Interviewer: Which surface of the target does this nanobody cover?

Designer: A patch of strands, loops and a short helical stretch on the ligand-binding domain of chicken ephrin type-B receptor 5. The structures and outcomes here all come from a prediction model, with no binding measured.

Interviewer: The target sequence is: EEILLDTTGETSEIGWTSHPPDGWEEVSVRDDKERQIRTFQVCNMDEPGQNNWLRTHFIERRGAHRVHVRLHFSVRDCASMRTVASTCKETFTLYYHQSDVDIASQELPEWHEGPWTKVDTIAADESFSQVDRTGKVVRMNVKVRSFGPLTKHGFYLAFQDSGACMSLVAVQVFFYKCPAVVK

The starting nanobody is: DVQLVESGGGLVQPGGSLRLSCVASGFIISNAFVGWVRQAPGKGLEWVSEIINRSITAYADSVKGRFAISRDNAKNTLYLQMNRLKPEDTAVYYCARGENGFFGIDYAGQGTQVTVSS

Modelled complex:
Amino acid sequence: EEILLDTTGETSEIGWTSHPPDGWEEVSVRDDKERQIRTFQVCNMDEPGQNNWLRTHFIERRGAHRVHVRLHFSVRDCASMRTVASTCKETFTLYYHQSDVDIASQELPEWHEGPWTKVDTIAADESFSQVDRTGKVVRMNVKVRSFGPLTKHGFYLAFQDSGACMSLVAVQVFFYKCPAVVK
Amino acid sequence: DVQLVESGGGLVQPGGSLRLSCVASGFIISNAFVGWVRQAPGKGLEWVSEIINRSITAYADSVKGRFAISRDNAKNTLYLQMNRLKPEDTAVYYCARGENGFFGIDYAGQGTQVTVSS
């Protein structure tokens, strides 16, 4: 594996862009071993029409033709919650956008499906509604998706929330430089 | 200094009601994930209810429809209205703040005893 992005070692602000600003929020938490974890969280399901985007910084491709994205995340169980909007989701959507230069701003790429290529709508295998006996709540989902072929200098990832209550705990982006010839 | 002080517990007959209060200091309750956990004799902590944001409340299946969580932001106080109480609701009830609702409890109060018996 050749790493293009890995949030798991970050102890300071990662600084990805949220749109609207009150959607996704970067939050630092400590696990039961006192390690800091930088997470991105969104829980605005009490408002209808949620469309919350989180975009990474520019990621250089470094020769990758196919990129893999490993996501660690937790999602609250919709059945346990009461909300006025009642449009609770337990999924989010992963997109990418290729570019030859770092063009990102608050307005670009635009915050809709037009400039973005959808990778998949990602669902939780397990969701949670309660705190365990040690005070630790999290049921961690791990999903891997890939996309390609990539031809431009780099790319952005984006995560779209439409009404979930979730935490994105880790994002790891990698590729295989020397695939097995025998296989 | 973060503090959470529970009150309102007591002895009540089955079918009765109690209202628990939790006064928070050292943080603004509306900016946090806050809720109630309980511990029955000889058992571990059980999550009861939580306010996740401005209007989203969550409940354990065992109390859904009988308990109602609320808060008064001006008084920095969390409440739990407990109706149609059952003997299995007997426990020490703790007001708790979660580190963000996804990673557990970072502060809890000293608890208030609720006993439901004839």

How do they meet?

Designer: Numbering sequentially along each chain, with no antibody scheme, binder residues 52 to 59 lie against target residues 43 to 47 and 76 to 82. The binder loop around Phe102 reaches the target's Gln41, Arg76 and Cys165 to Ser167. Each candidate is compared with the parent sequence, meaning the best design so far.

Interviewer: What does Gly101→Arg do?

Designer: Predicted affinity increases, and the change is kept. Glycine offers only a backbone hydrogen bond to target Arg76. Arginine retains it, adds another to target Lys136 and rests against target Cys43. A side chain here probably fills unused space, although binder Trp47 loses its contacts.

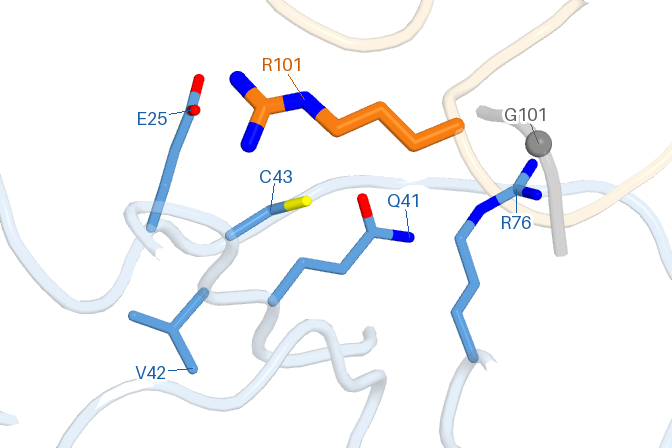
Gly101→Arg, with the old side chain in gray, the new one in orange and target residues, including Gln41, Cys43 and Arg76, in blue. Each close-up shows one of several predicted models, with close polar atoms joined by dashes; some don't hold up in repeat predictions, and the text doesn't count them.

Interviewer: And Glu50→Tyr?

Designer: That candidate is predicted to bind far worse. In the parent sequence, glutamate forms salt bridges with target Arg76 and Lys136; with tyrosine, the binder cannot be placed reliably. A bulky, neutral ring seems a poor substitute for an acid beside those positive charges.

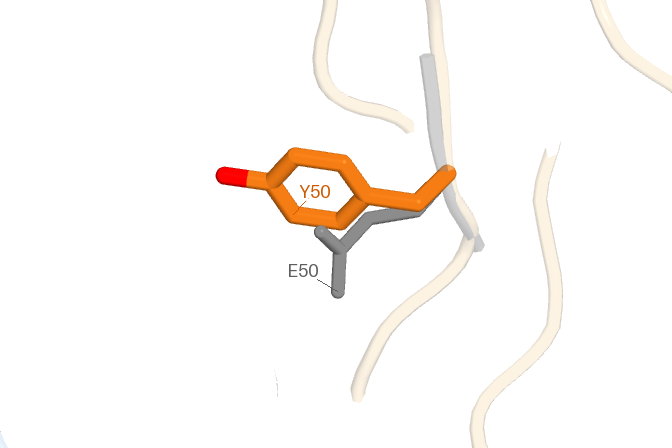
Glu50→Tyr, with the parent binder laid onto the new pose.

Interviewer: What about Asn100→Asp?

Designer: It gives a better predicted binder and joins the parent sequence. Asparagine touches target Val29, while aspartate also meets target Gln41 and hydrogen-bonds to it. The two are almost the same size, so the gain may come from the carboxylate being a stronger hydrogen-bond acceptor. Next door, binder Glu99 gains a hydrogen bond to the backbone of target Arg30.

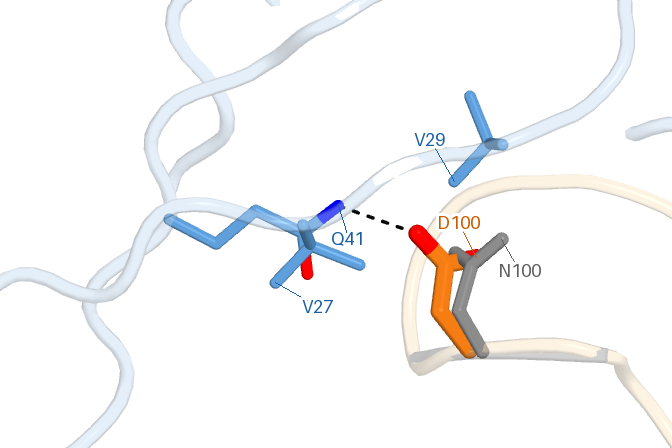
Asn100→Asp beside target Val27, Val29 and Gln41.

Interviewer: How does Phe102→Thr fare?

Designer: Predicted affinity is lower, so phenylalanine stays. Its ring lies against target Gln41, Arg76, Cys165, Met166 and Ser167, whereas threonine no longer reaches Arg76 or Cys165. The smaller side chain probably underfills this site, despite new contacts elsewhere.

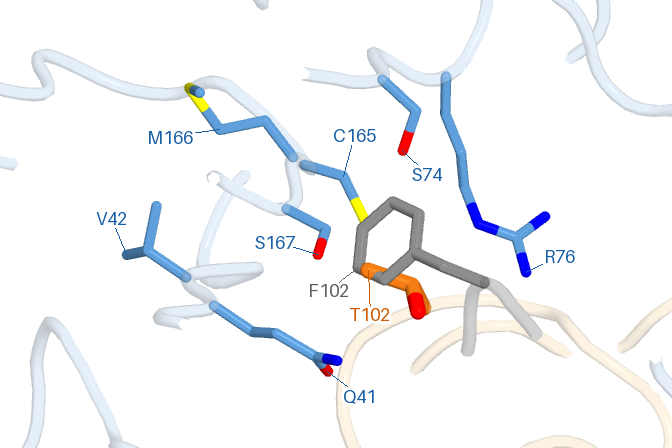
Phe102→Thr among target residues including Gln41, Arg76, Cys165 and Met166.

Interviewer: Suppose Ile52→Leu and Ser55→Arg come together?

Designer: The pair is predicted to bind worse and is dropped. Isoleucine touches target Met45, Arg76 and Met81, but leucine only Met81. Arginine keeps serine's backbone hydrogen bond to target Thr83 and adds salt bridges to target Asp46 and Glu47. Lost packing may outweigh the new charge pairs, though the two effects cannot be separated.

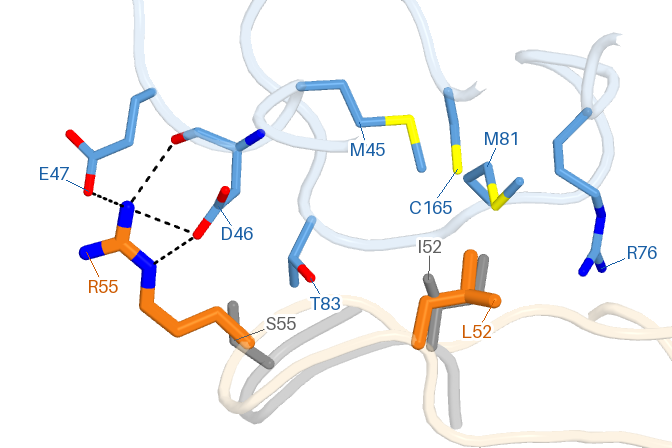
Ile52→Leu and Ser55→Arg with target residues including Met45, Asp46, Glu47 and Met81.

Interviewer: What happens with Glu99→Trp?

Designer: Predicted affinity decreases, and glutamate remains. It forms salt bridges with target Arg30 and Lys136, hydrogen-bonds to the Arg30 backbone and touches target Val29. Tryptophan merely leans on Arg30, suggesting that matching charge matters more than bulk here.

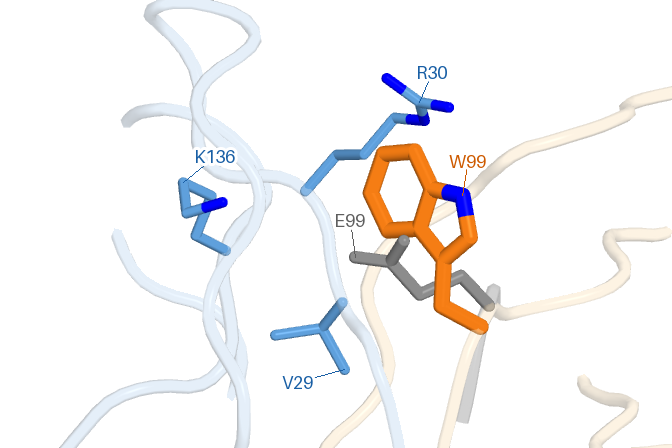
Glu99→Trp near target Val29, Arg30 and Lys136.

Interviewer: And Arg54→Lys?

Designer: It is a slightly poorer predicted binder, so arginine stays. The salt bridge to target Asp46 disappears, and lysine finds no lasting partner. Both are positive, but arginine's longer reach and broader charged group may suit that acid better.

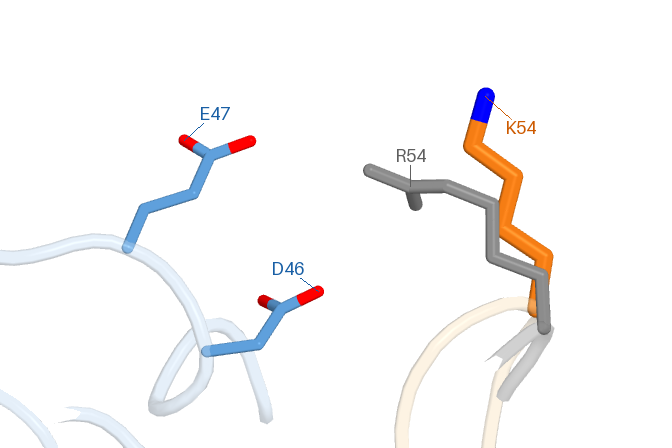
Arg54→Lys with target Asp46 and Glu47.

Interviewer: What does Asp100→Leu give?

Designer: Much lower predicted affinity. Aspartate sits against target Val29 and Gln41, while the leucine candidate has no dependable binding arrangement. Leucine's side chain cannot make the hydrogen bond to Gln41, which suggests a need for a small polar group.

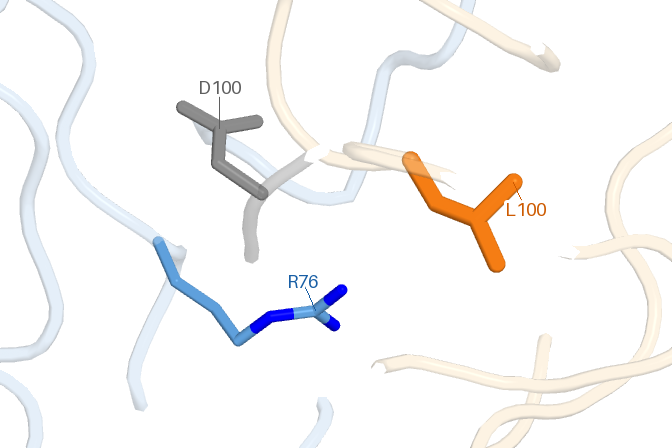
Asp100→Leu with target Arg76, the parent binder laid onto the new pose.

Interviewer: How about Ile56→Gln?

Designer: It is predicted to bind much worse. Isoleucine nestles among target Met45, Asp46, Met81 and Val84, a largely hydrophobic group. Glutamine yields no trustworthy complex, and its flexible, polar side chain plausibly fits that space badly.

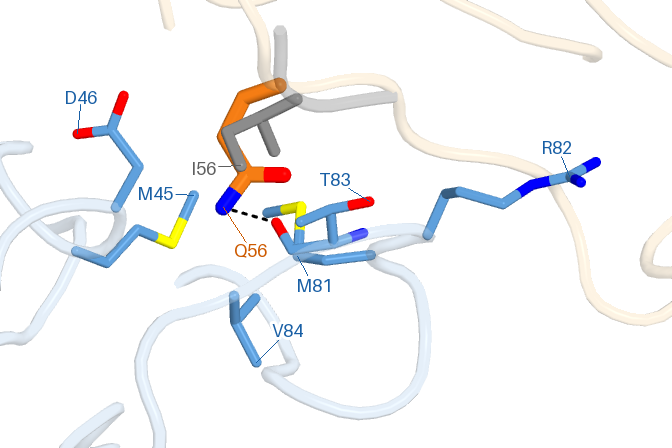
Ile56→Gln among target residues including Met45, Asp46, Met81 and Val84.

Interviewer: And Ile56→Trp?

Designer: Predicted affinity again decreases sharply, leaving the parent sequence as it is. The placement is too uncertain to show what replaces isoleucine's contacts. Hydrophobicity alone appears insufficient, and the site may prefer a compact side chain that branches near the backbone.

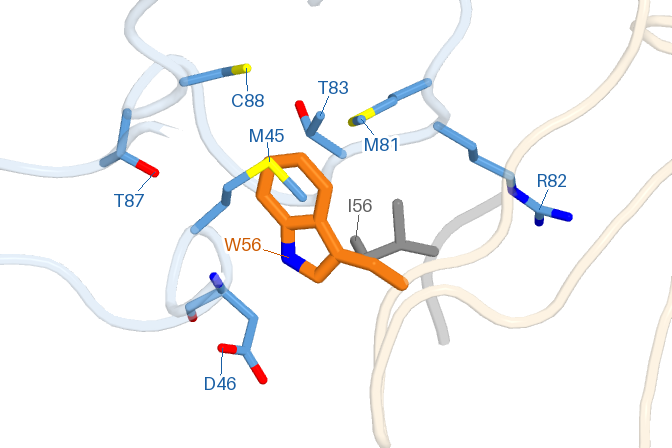
Ile56→Trp with target residues including Met45, Asp46, Met81 and Thr83.

Interviewer: What comes of Glu50→Asp?

Designer: Predicted affinity is higher, and aspartate is carried forward. Both acids form a salt bridge with target Arg76, so the contacts do not explain the gain. Perhaps the shorter side chain gives up less freedom in making that pair.

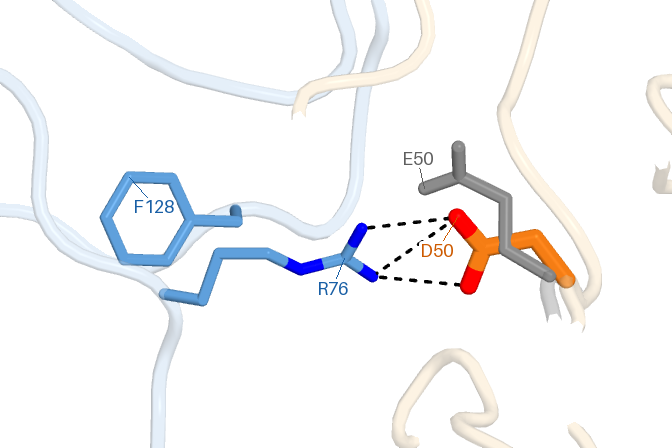
Glu50→Asp beside target Arg76 and Phe128.

Interviewer: And Ile29→Leu?

Designer: Predicted affinity is essentially unchanged, and isoleucine stays. Neither side chain makes a persistent contact with the target, which is consistent with a neutral swap.

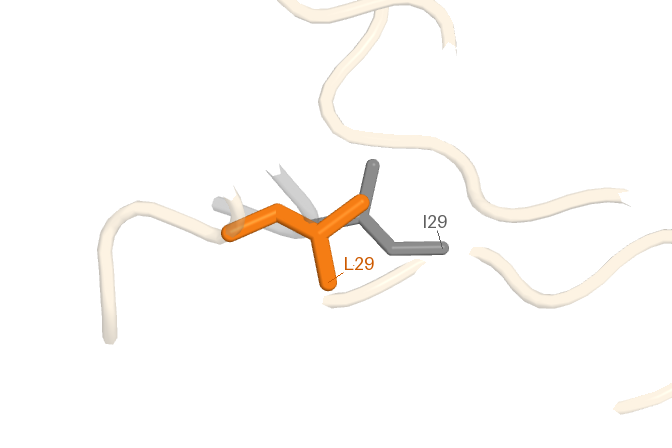
Ile29→Leu, with no target residue near enough to draw.

Interviewer: What do Ile52→Leu and Ser55→Arg do in the current parent sequence?

Designer: This time the candidate is predicted to bind about equally well, and it is not adopted. Leucine now preserves isoleucine's contacts with target Met45, Arg76 and Met81. Where serine only grazes the target, arginine again pairs with its Asp46 and Glu47. The retained packing may explain why the penalty vanishes. Only binder Asp50 distinguishes this candidate from the earlier one, so a change's predicted effect can depend on its surroundings.

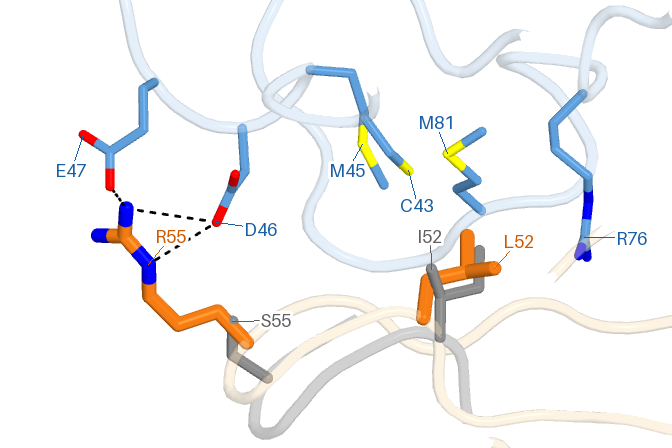
Ile52→Leu and Ser55→Arg with target residues including Met45, Asp46, Glu47, Arg76 and Met81.

Interviewer: What about Val34→Met with Ile56→Thr?

Designer: Together they are predicted to bind better, and both are kept. Binder position 34 has no stable target contact before or after. At 56, threonine still touches target Met45 and Met81, gives up Asp46 and Val84, and replaces packing against Thr83 with a hydrogen bond to its backbone. Threonine branches like isoleucine and adds a hydroxyl, which may suit the site. Methionine could also act within the nanobody, however, so neither change earns the credit alone.

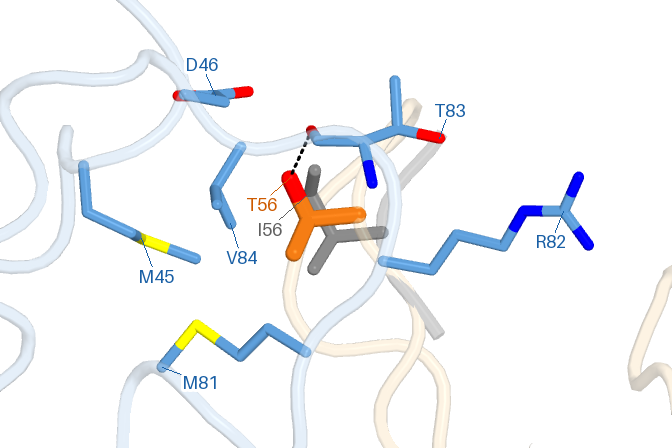
Ile56→Thr among target residues including Met45, Met81 and Thr83.

Interviewer: How does Phe102→Pro turn out?

Designer: It makes a far poorer predicted binder and is discarded. Phenylalanine now spans target Gln41, Ser74 to Arg76 and Cys165 to Ser167. With proline, no convincing complex emerges. It probably cannot cover that surface, and its constrained backbone may also distort the loop.

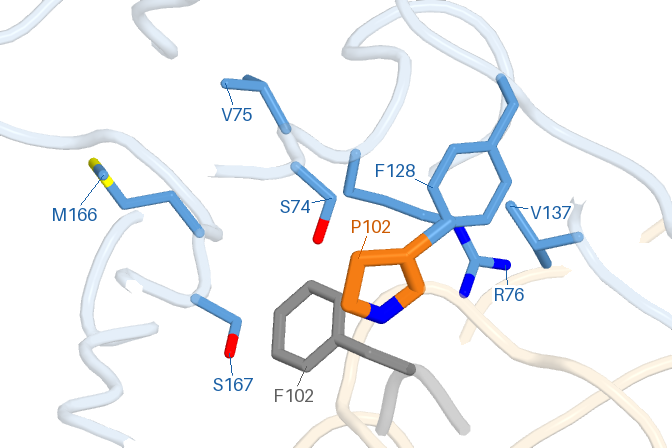
Phe102→Pro with target residues including Ser74, Val75, Arg76, Met166 and Ser167.

Interviewer: And Tyr59→Thr with Phe103→Glu?

Designer: Predicted affinity decreases, so neither is retained. Binder position 59 keeps its backbone hydrogen bond to target Ser80, and position 103 only brushes the target around Lys136 either way. Those local contacts explain little. Elsewhere, binder Ile52 loses target Arg76 and Met81, and binder Thr56 loses its bond to target Thr83. The binder may shift, but either change could be responsible.

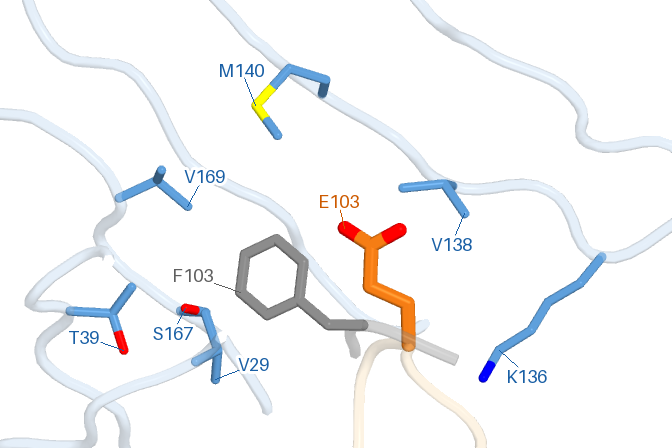
Phe103→Glu with target residues including Val29, Lys136, Val138 and Val169.

Interviewer: Which design comes out best overall?

Designer: The one carrying Val34→Met, Glu50→Asp, Ile56→Thr, Asn100→Asp and Gly101→Arg: DVQLVESGGGLVQPGGSLRLSCVASGFIISNAFMGWVRQAPGKGLEWVSDIINRSTTAYADSVKGRFAISRDNAKNTLYLQMNRLKPEDTAVYYCARGEDRFFGIDYAGQGTQVTVSS

It is predicted to bind far better than the starting nanobody, with moderate confidence in the modelled interface.

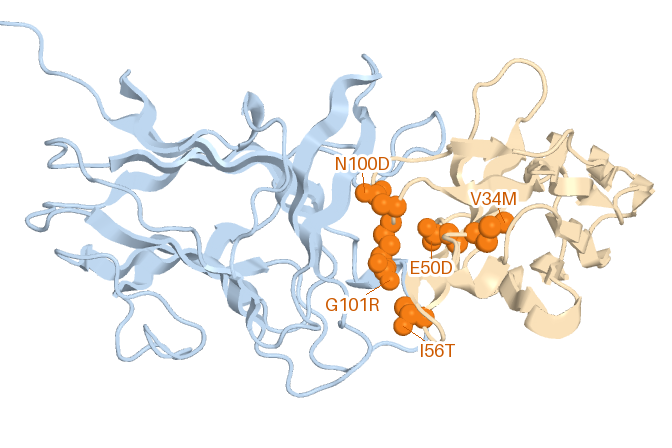
The whole final complex, with the target in pale blue, the binder in pale orange and side chains that differ from the start as orange spheres.

Interviewer: So what does this target want from a binder?

Designer: The predictions favor an acid at binder position 50, preferably aspartate, facing target Arg76, and a broad ring like phenylalanine at binder position 102, covering the neighbouring strands. In that same binder loop, they favor Glu99 near target Arg30, Asp100 hydrogen-bonded to target Gln41, and Arg101 against target Cys43.

Over the target's Met45 and Met81, they favor compact, branched side chains: binder Ile52, and isoleucine or threonine at 56, the latter seen only alongside Met34. Binder residues 57 and 59 add backbone hydrogen bonds to target Arg82 and Ser80, and arginine has a slight edge over lysine at binder position 54.

In the binder, the predictions argue against replacing the acids at 50, 99 or 100 with aromatic or hydrophobic residues, shrinking Phe102, or putting a long or bulky side chain at 56. Extra salt bridges are no guarantee either, since neither candidate with Leu52 and Arg55 raises predicted affinity.